Designing a minibinder against a Sinorhizobium medicae protein

The starting design is an 87-residue helical minibinder that lays its first and third helices against a mostly helical site on the Fungal N-terminal domain-containing protein from Sinorhizobium medicae. All structures and outcomes here are unverified predictions from a structural model, and none has been measured.

Target sequence: MLEFLGTLGTSVIGGASTGLVGLYILSLTNKYSDTRKIIDNTLSELEQLTDRCAKVASEVWEKPGEGADSLNVKEVTCLLHEINVFASFITDRVKNTKIRVNPALLNFRRATSGDNFDVKGRPADPSRTLAIRSRASELKIAFRTVGYERNSFRLW

Starting binder sequence: SDDDEEELLESEIFSSLFSKYLRKLAPILRRRKKGELSREEAVAEIRAAMERFRAEVAANINPDSSLYRFLAAFLTKFERELLKRVA

This is the structural model for those sequences.
Amino acid sequence: MLEFLGTLGTSVIGGASTGLVGLYILSLTNKYSDTRKIIDNTLSELEQLTDRCAKVASEVWEKPGEGADSLNVKEVTCLLHEINVFASFITDRVKNTKIRVNPALLNFRRATSGDNFDVKGRPADPSRTLAIRSRASELKIAFRTVGYERNSFRLW
Amino acid sequence: SDDDEEELLESEIFSSLFSKYLRKLAPILRRRKKGELSREEAVAEIRAAMERFRAEVAANINPDSSLYRFLAAFLTKFERELLKRVA
């Protein structure tokens, strides 16, 4: 039943976090669900997704561009969708968090997948890994600051 | 870029729809747990709610986008996990 967490890093298409899906479904059966558990697990998953996206994006930039059909390019894109969706779940439900999270998220997206990221034949740009690492750290800090405001969380 | 901002906005629209449908799905799961719905009745109600959820996603998010394809896959997994709960 709970084997789904082990596949998070391998799917290019349909890479939604099955662990978080399970937590949101569990909350449906309990009117007084543990919202702190939902928040803390969502933030923890967001930090892990950020690190994995940064790693894969850095590997893409260290090589000449393979184009939009590359598995690693598709994986970065899928991870960014996943990060956007789960970040939105949190920022919609914890007041005053969009002002910190959304700029950090946009900066991270620009660093990882901006410019000619998906252009076949573009030269390698290994110096971009420093920007990716910096923006990943800033995004993770933004997620941690959400945890300080979790008392304002509303499930729906 | 404008594309990144648009995707963030679309993700926020999806988050709002997800909240709406969590509120509709919760009573189905509770009634099933209480024995007020048969397994087949709960499955039918879940599938109907998920059909409407998918329709609202398609109406609000560009169906040709990679975000839409991701969200469609997310909803397929979400529905699959819901159906396991009423088994």

The binder's first helix runs from the target's Arg109 and Leu106, past Val85, Phe89 and Arg93, to Leu28 and Trp156. Its third helix reaches from the target's His81 across Val21 and Ile25. Each design below is made from, and compared with, the working design, meaning the best one so far.

1. What does Phe78→Met do? Phe78, on the binder's third helix, rests against the target's Val21 and Ile25. Predicted binding is essentially unchanged, and the mutation is not kept. Met78 still meets Val21 but lets go of Ile25, while the binder's Phe14, Ser15 and Phe74 lose contact with the target's Phe89. A flexible hydrophobic side chain seems an adequate substitute for the ring here, though the contacts do not explain why these losses cost so little.

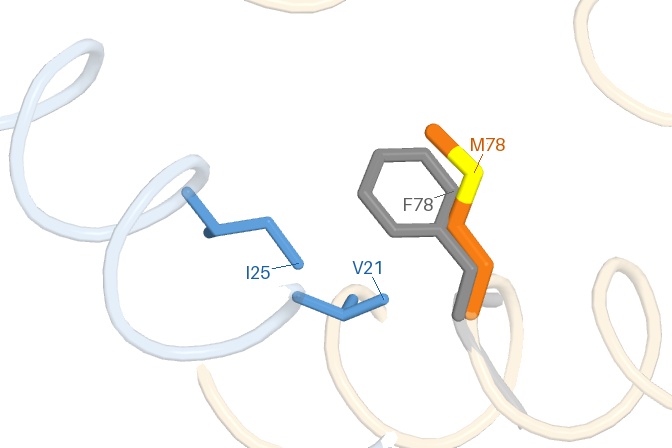
Phe78→Met beside the target's Val21 and Ile25, with the old side chain in gray, the new one in orange and target residues in blue. Each close-up shows one of several predicted models, with close polar atoms joined by dashes; some don't hold up in repeat predictions, and the text doesn't count them.

2. How does the binder respond to Phe70→Ala? This third-helix ring lies against the target's His81, Glu82 and Val85. The modelled interaction gets much weaker. Ala70 touches only the target's Ile13, the binder's Phe74 comes away from the target's Phe86 and Phe89, and its Phe14 also leaves Phe89. A methyl group probably cannot fill the space the ring occupied, and the neighbouring aromatic contacts may depend on that support.

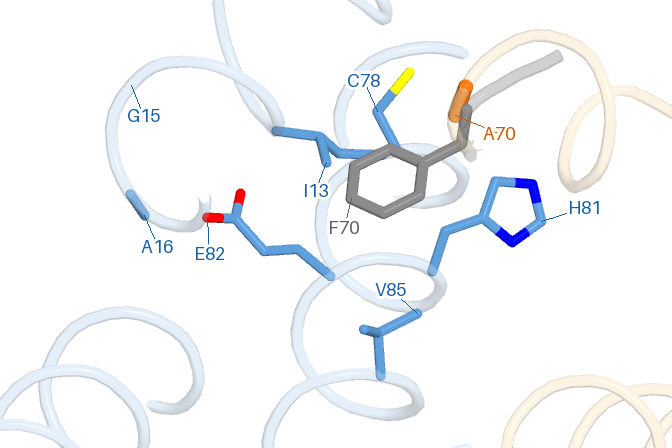
Phe70→Ala with target residues including Ile13, His81, Glu82 and Val85.

3. What follows from Ser16→Met? Ser16, on the binder's first helix, only grazes the target's Asp92. The mutation is predicted to impair binding severely, and the model can no longer place the binder with confidence. A long nonpolar side chain may be awkward beside a charged carboxylate, but the faint original contact does little to explain so large an effect.

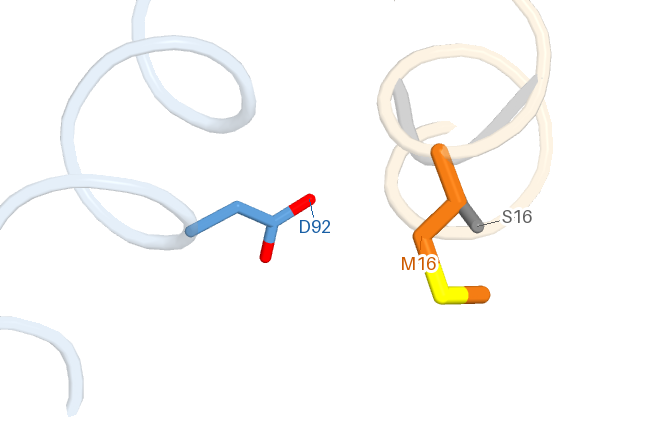
Ser16→Met near the target's Asp92, overlaid on the working design's pose.

4. What happens with Ser11→Ala/Phe18→Gln? Both are on the binder's first helix, where Ser11 sits against the target's Asn84 and Val85, and Phe18 against its Tyr24 and Phe89. This design underperforms badly in silico and has no reliable docked arrangement. Putting a polar amide in place of a ring between two target aromatics is a plausible cause, although the loss of the serine hydroxyl could also contribute.

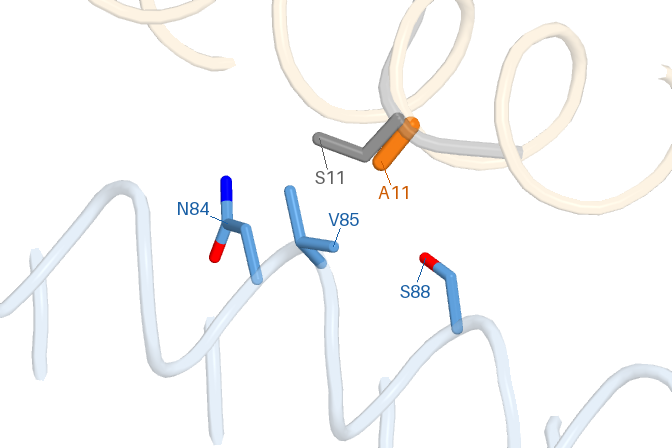
Ser11→Ala, one of the two mutations, overlaid on the working design's pose near the target's Asn84, Val85 and Ser88.

5. How does Leu8→Ser/Ser11→Val fare? The binder's Leu8 leans on the target's Asn102, one helical turn from where Ser11 meets Asn84 and Val85. The predicted effect is strongly negative, leaving the binder's position uncertain. Serine offers far less nonpolar surface than leucine, and branched valine may crowd a spot that suits a small residue. Either mutation could be responsible, or both.

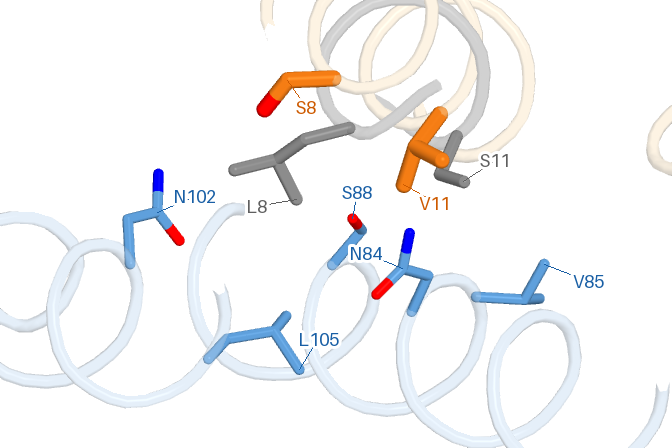
Leu8→Ser/Ser11→Val overlaid on the working design's pose, with target residues including Asn84, Val85 and Asn102.

6. What comes of Ser19→Gly/Arg23→Lys? Further along the binder's first helix, Ser19 hydrogen-bonds to the target's Arg93, and both Ser19 and Arg23 touch its Trp156. The pair is predicted to improve binding, and this becomes the working design. Gly19 makes only slight contact with Arg93 and Trp156, while Lys23 stays against Trp156. The target's Phe89 gains the binder's Leu22 as a partner and loses Phe14 and Phe74. Trimming these side chains may let the helix settle differently, but neither mutation can be credited alone.

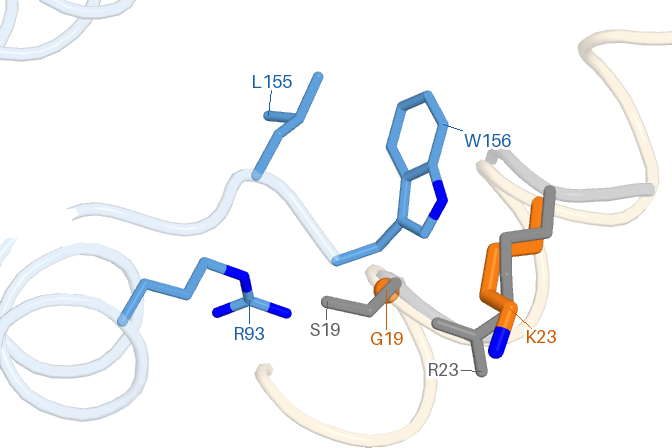
Ser19→Gly/Arg23→Lys with the target's Arg93, Leu155 and Trp156.

7. What is the effect of Phe70→Asn/Arg85→His? On the third helix of the working design, Phe70 contacts the target's His81 and Glu82, and Arg85 lies along its Ile25. Together the mutations are predicted to weaken binding greatly. Asn70 hydrogen-bonds to His81, and His85 still meets Ile25. However, the hydrogen bonds from the binder's Glu7 to the target's Asn84 and from Ser66 to His81 disappear, as does the salt bridge from Glu12 to the target's Lys98. Given the alanine result, lost bulk at position 70 is the likelier cause, though His85 is not tested separately.

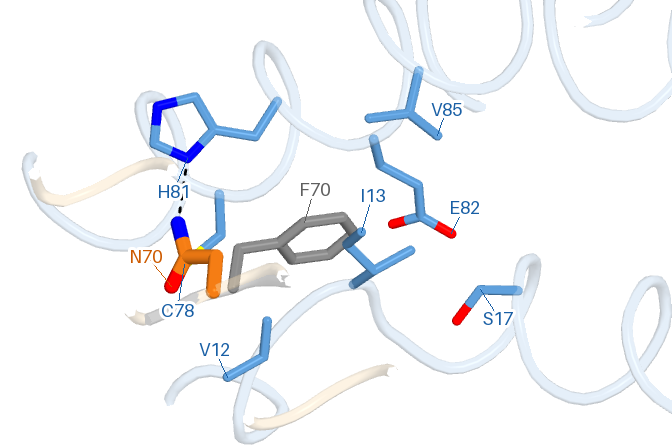
Phe70→Asn, one of the two mutations, with target residues including Cys78, His81, Glu82 and Val85.

8. Where does Leu8→Glu/Lys23→Ile lead? These positions lie far apart on the binder's first helix, with Leu8 now against the target's Asn102 and Leu106, and Lys23 against its Trp156. The modelled interaction gets far weaker, and no trustworthy pose emerges. A carboxylate is probably a poor neighbour for Leu106, and the shorter, branched isoleucine may not lie along Trp156 as lysine does.

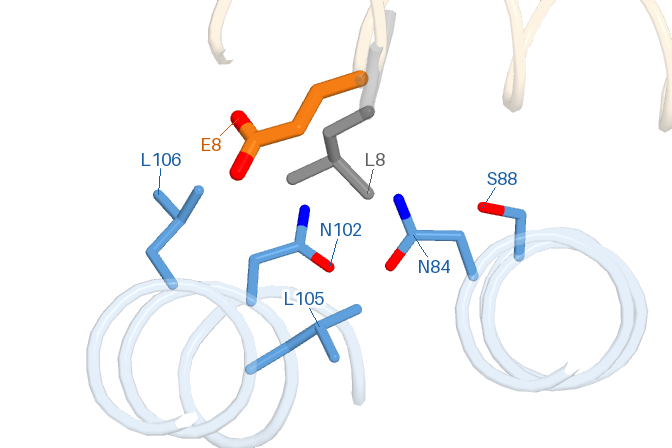
Leu8→Glu, one of the two mutations, overlaid on the working design's pose near target residues including Asn102, Leu105 and Leu106.

9. And what about Leu8→Glu/Lys23→Glu? The binder's Leu8 again starts beside the target's Asn102 and Leu106, and Lys23 beside its Trp156. This design also underperforms by a wide margin in silico, with no dependable placement. Every design that makes position 8 polar has fared this way, which suggests a need for a hydrophobic side chain. Each carries a second mutation, however, and here the charge reversal at position 23 may matter too.

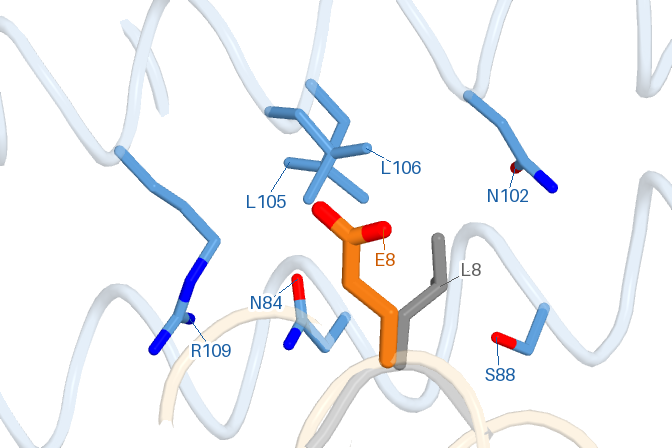
Leu8→Glu from this pair, overlaid on the working design's pose near target residues including Asn102, Leu106 and Arg109.

10. What does Leu67→Thr/Phe70→Met bring? The binder's Leu67 touches the target's His81 and hydrogen-bonds to it through the backbone, while Phe70 covers His81 and Glu82. The predicted effect is negative, and large. Thr67 retains a hydrogen bond to His81 but not the nonpolar contact, and Met70 reaches His81 without Glu82. The binder's Glu7 now rests against His81, having lost its hydrogen bonds to that residue and to the target's Asn84. Thinner coverage around His81 probably explains the result, with each mutation's share unknown.

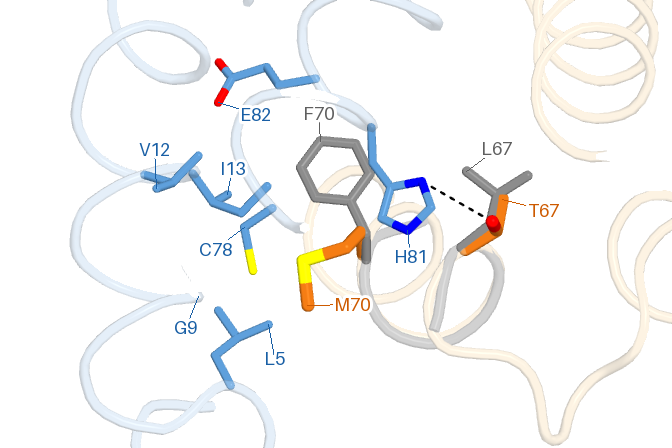
Leu67→Thr/Phe70→Met with target residues including Cys78, His81 and Glu82.

11. What happens after Glu7→Thr? Near the start of the binder's first helix, Glu7 hydrogen-bonds to the target's His81 and Asn84 and forms a salt bridge with its Arg109. The modelled interaction stays about as strong, so the working design keeps Glu7. Thr7 only brushes those partners. Elsewhere, the binder's Ala26 meets the target's Trp156 and Phe70 meets its Gly15 and Ala16, while Ser66 no longer rests against His81. The new contacts may compensate, or the polar bonds may add little because water can satisfy the same groups.

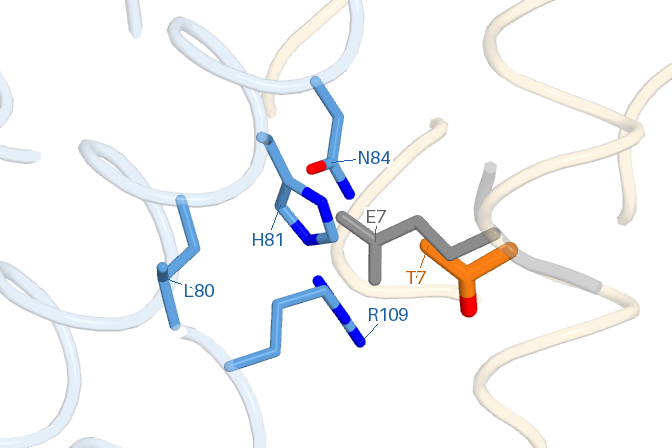
Glu7→Thr with the target's Leu80, His81, Asn84 and Arg109.

12. How does Phe70→Trp turn out? The binder's phenylalanine at this position sits against the target's His81 and Glu82. The tryptophan version outperforms the working design in silico and takes its place. Trp70 keeps both contacts and extends to the target's Cys78 and Val85. The binder's Lys77 also gains contact with the target's Val21, while Ser66 eases off His81 but retains its hydrogen bond. The larger ring likely fills this surface more completely, consistent with the poor showing of designs carrying alanine, asparagine or methionine here.

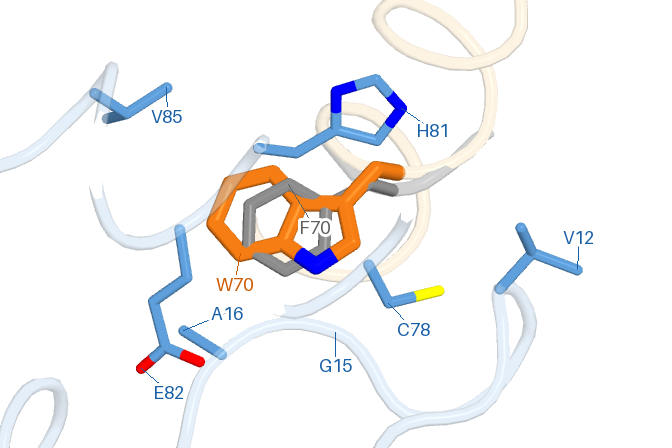
Phe70→Trp with target residues including Cys78, His81, Glu82 and Val85.

13. What does Leu22→Asp do? Leu22, on the binder's first helix, nestles among the target's Leu28, Phe89 and Trp156. The mutation is predicted to impair binding sharply. Asp22 keeps only Leu28, the binder's Lys23 leaves Trp156, and Ser15 loses its backbone hydrogen bond to the target's Arg93. The binder's Phe78 does gain contact with Leu28, and its Glu12 moves away from the like-charged target Asp92. Those gains are probably outweighed by the cost of putting a short, charged side chain in a hydrophobic cluster.

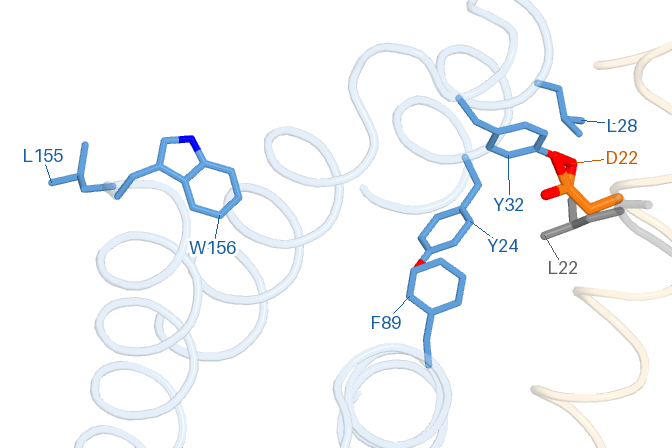
Leu22→Asp with target residues including Leu28, Phe89 and Trp156.

14. What results from Leu67→Lys/Phe78→Ile? On the binder's third helix, Leu67 has both a nonpolar contact and a backbone hydrogen bond with the target's His81, and Phe78 now touches its Ile25. The modelled interaction gets considerably weaker. Lys67 stays against His81 without the hydrogen bond, and Ile78 meets the target's Val21, Tyr24 and Ile25. The binder's Asp4 gains a salt bridge with the target's Arg110, among other new first-helix contacts, but Glu12 loses its bridge to Lys98 and Glu81 leaves the target's Val21. Because position 78 tolerated methionine, disruption at His81 is a reasonable suspect, although branched isoleucine could also shift the helix.

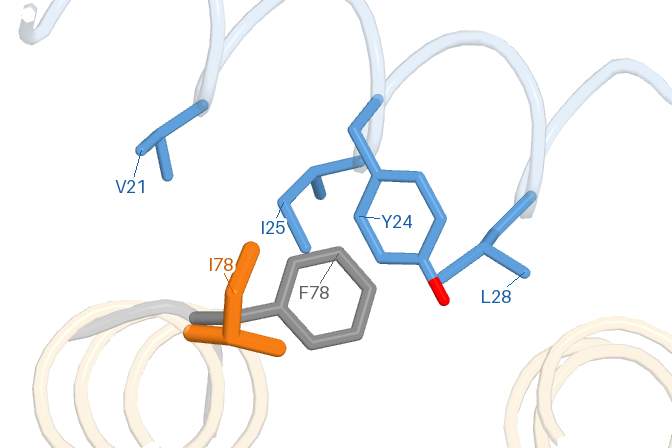
Phe78→Ile, one of the two mutations, with the target's Val21, Tyr24, Ile25 and Leu28.

15. How does Glu12→Leu/Phe18→Ile compare? On the binder's first helix, Glu12 forms a salt bridge with the target's Lys98 while lying close to its negatively charged Asp92, and Phe18 contacts its Tyr24 and Phe89. The combination is predicted to weaken binding substantially. Leu12 touches the target's Ser88 and Lys98, removing both the repulsion and the salt bridge, and Ile18 keeps Phe89 but loses Tyr24. The binder's Ser15 gains a hydrogen bond to the backbone of Ser88, and Ala26 meets the target's Leu28. The lost charge pair, the lost aromatic ring or both may account for the outcome.

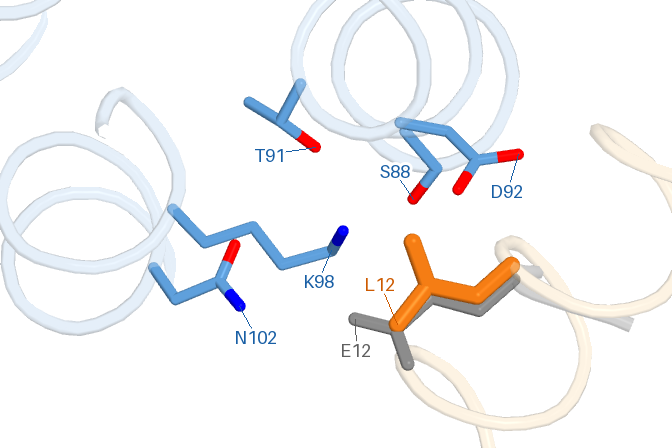
Glu12→Leu, one of the two mutations, with target residues including Ser88, Asp92 and Lys98.

The best design overall is design 12, which carries Ser19→Gly/Arg23→Lys/Phe70→Trp. It far outperforms the starting design in silico, and its interface is modelled with confidence.

Final binder sequence: SDDDEEELLESEIFSSLFGKYLKKLAPILRRRKKGELSREEAVAEIRAAMERFRAEVAANINPDSSLYRWLAAFLTKFERELLKRVA

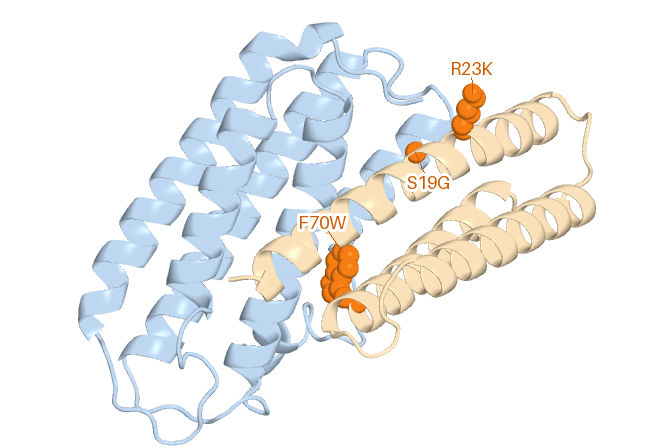
The whole final complex, with the target in pale blue, the binder in pale orange and the side chains that differ from the start as orange spheres.

What does this target want from a binder? The predictions favor a large aromatic side chain at binder position 70, with tryptophan the best of those tried, covering the target's Cys78, His81, Glu82 and Val85. They also favor hydrophobic Leu22 among the target's Leu28, Phe89 and Trp156, with Gly19 and Lys23 as a pair nearby. On evidence from paired mutations only, they support keeping the binder's Leu8 by the target's Asn102 and Leu106, Phe18 by Tyr24 and Phe89, Leu67 by His81, a small Ser11 by Asn84 and Val85, and Glu12 by Lys98.

There is some latitude at binder positions 7 and 78, where threonine and methionine respectively leave predicted binding about the same. The predictions disfavor shrinking position 70, putting charge at position 22 or replacing Ser16 with bulky methionine, and probably also making position 8 or 18 polar.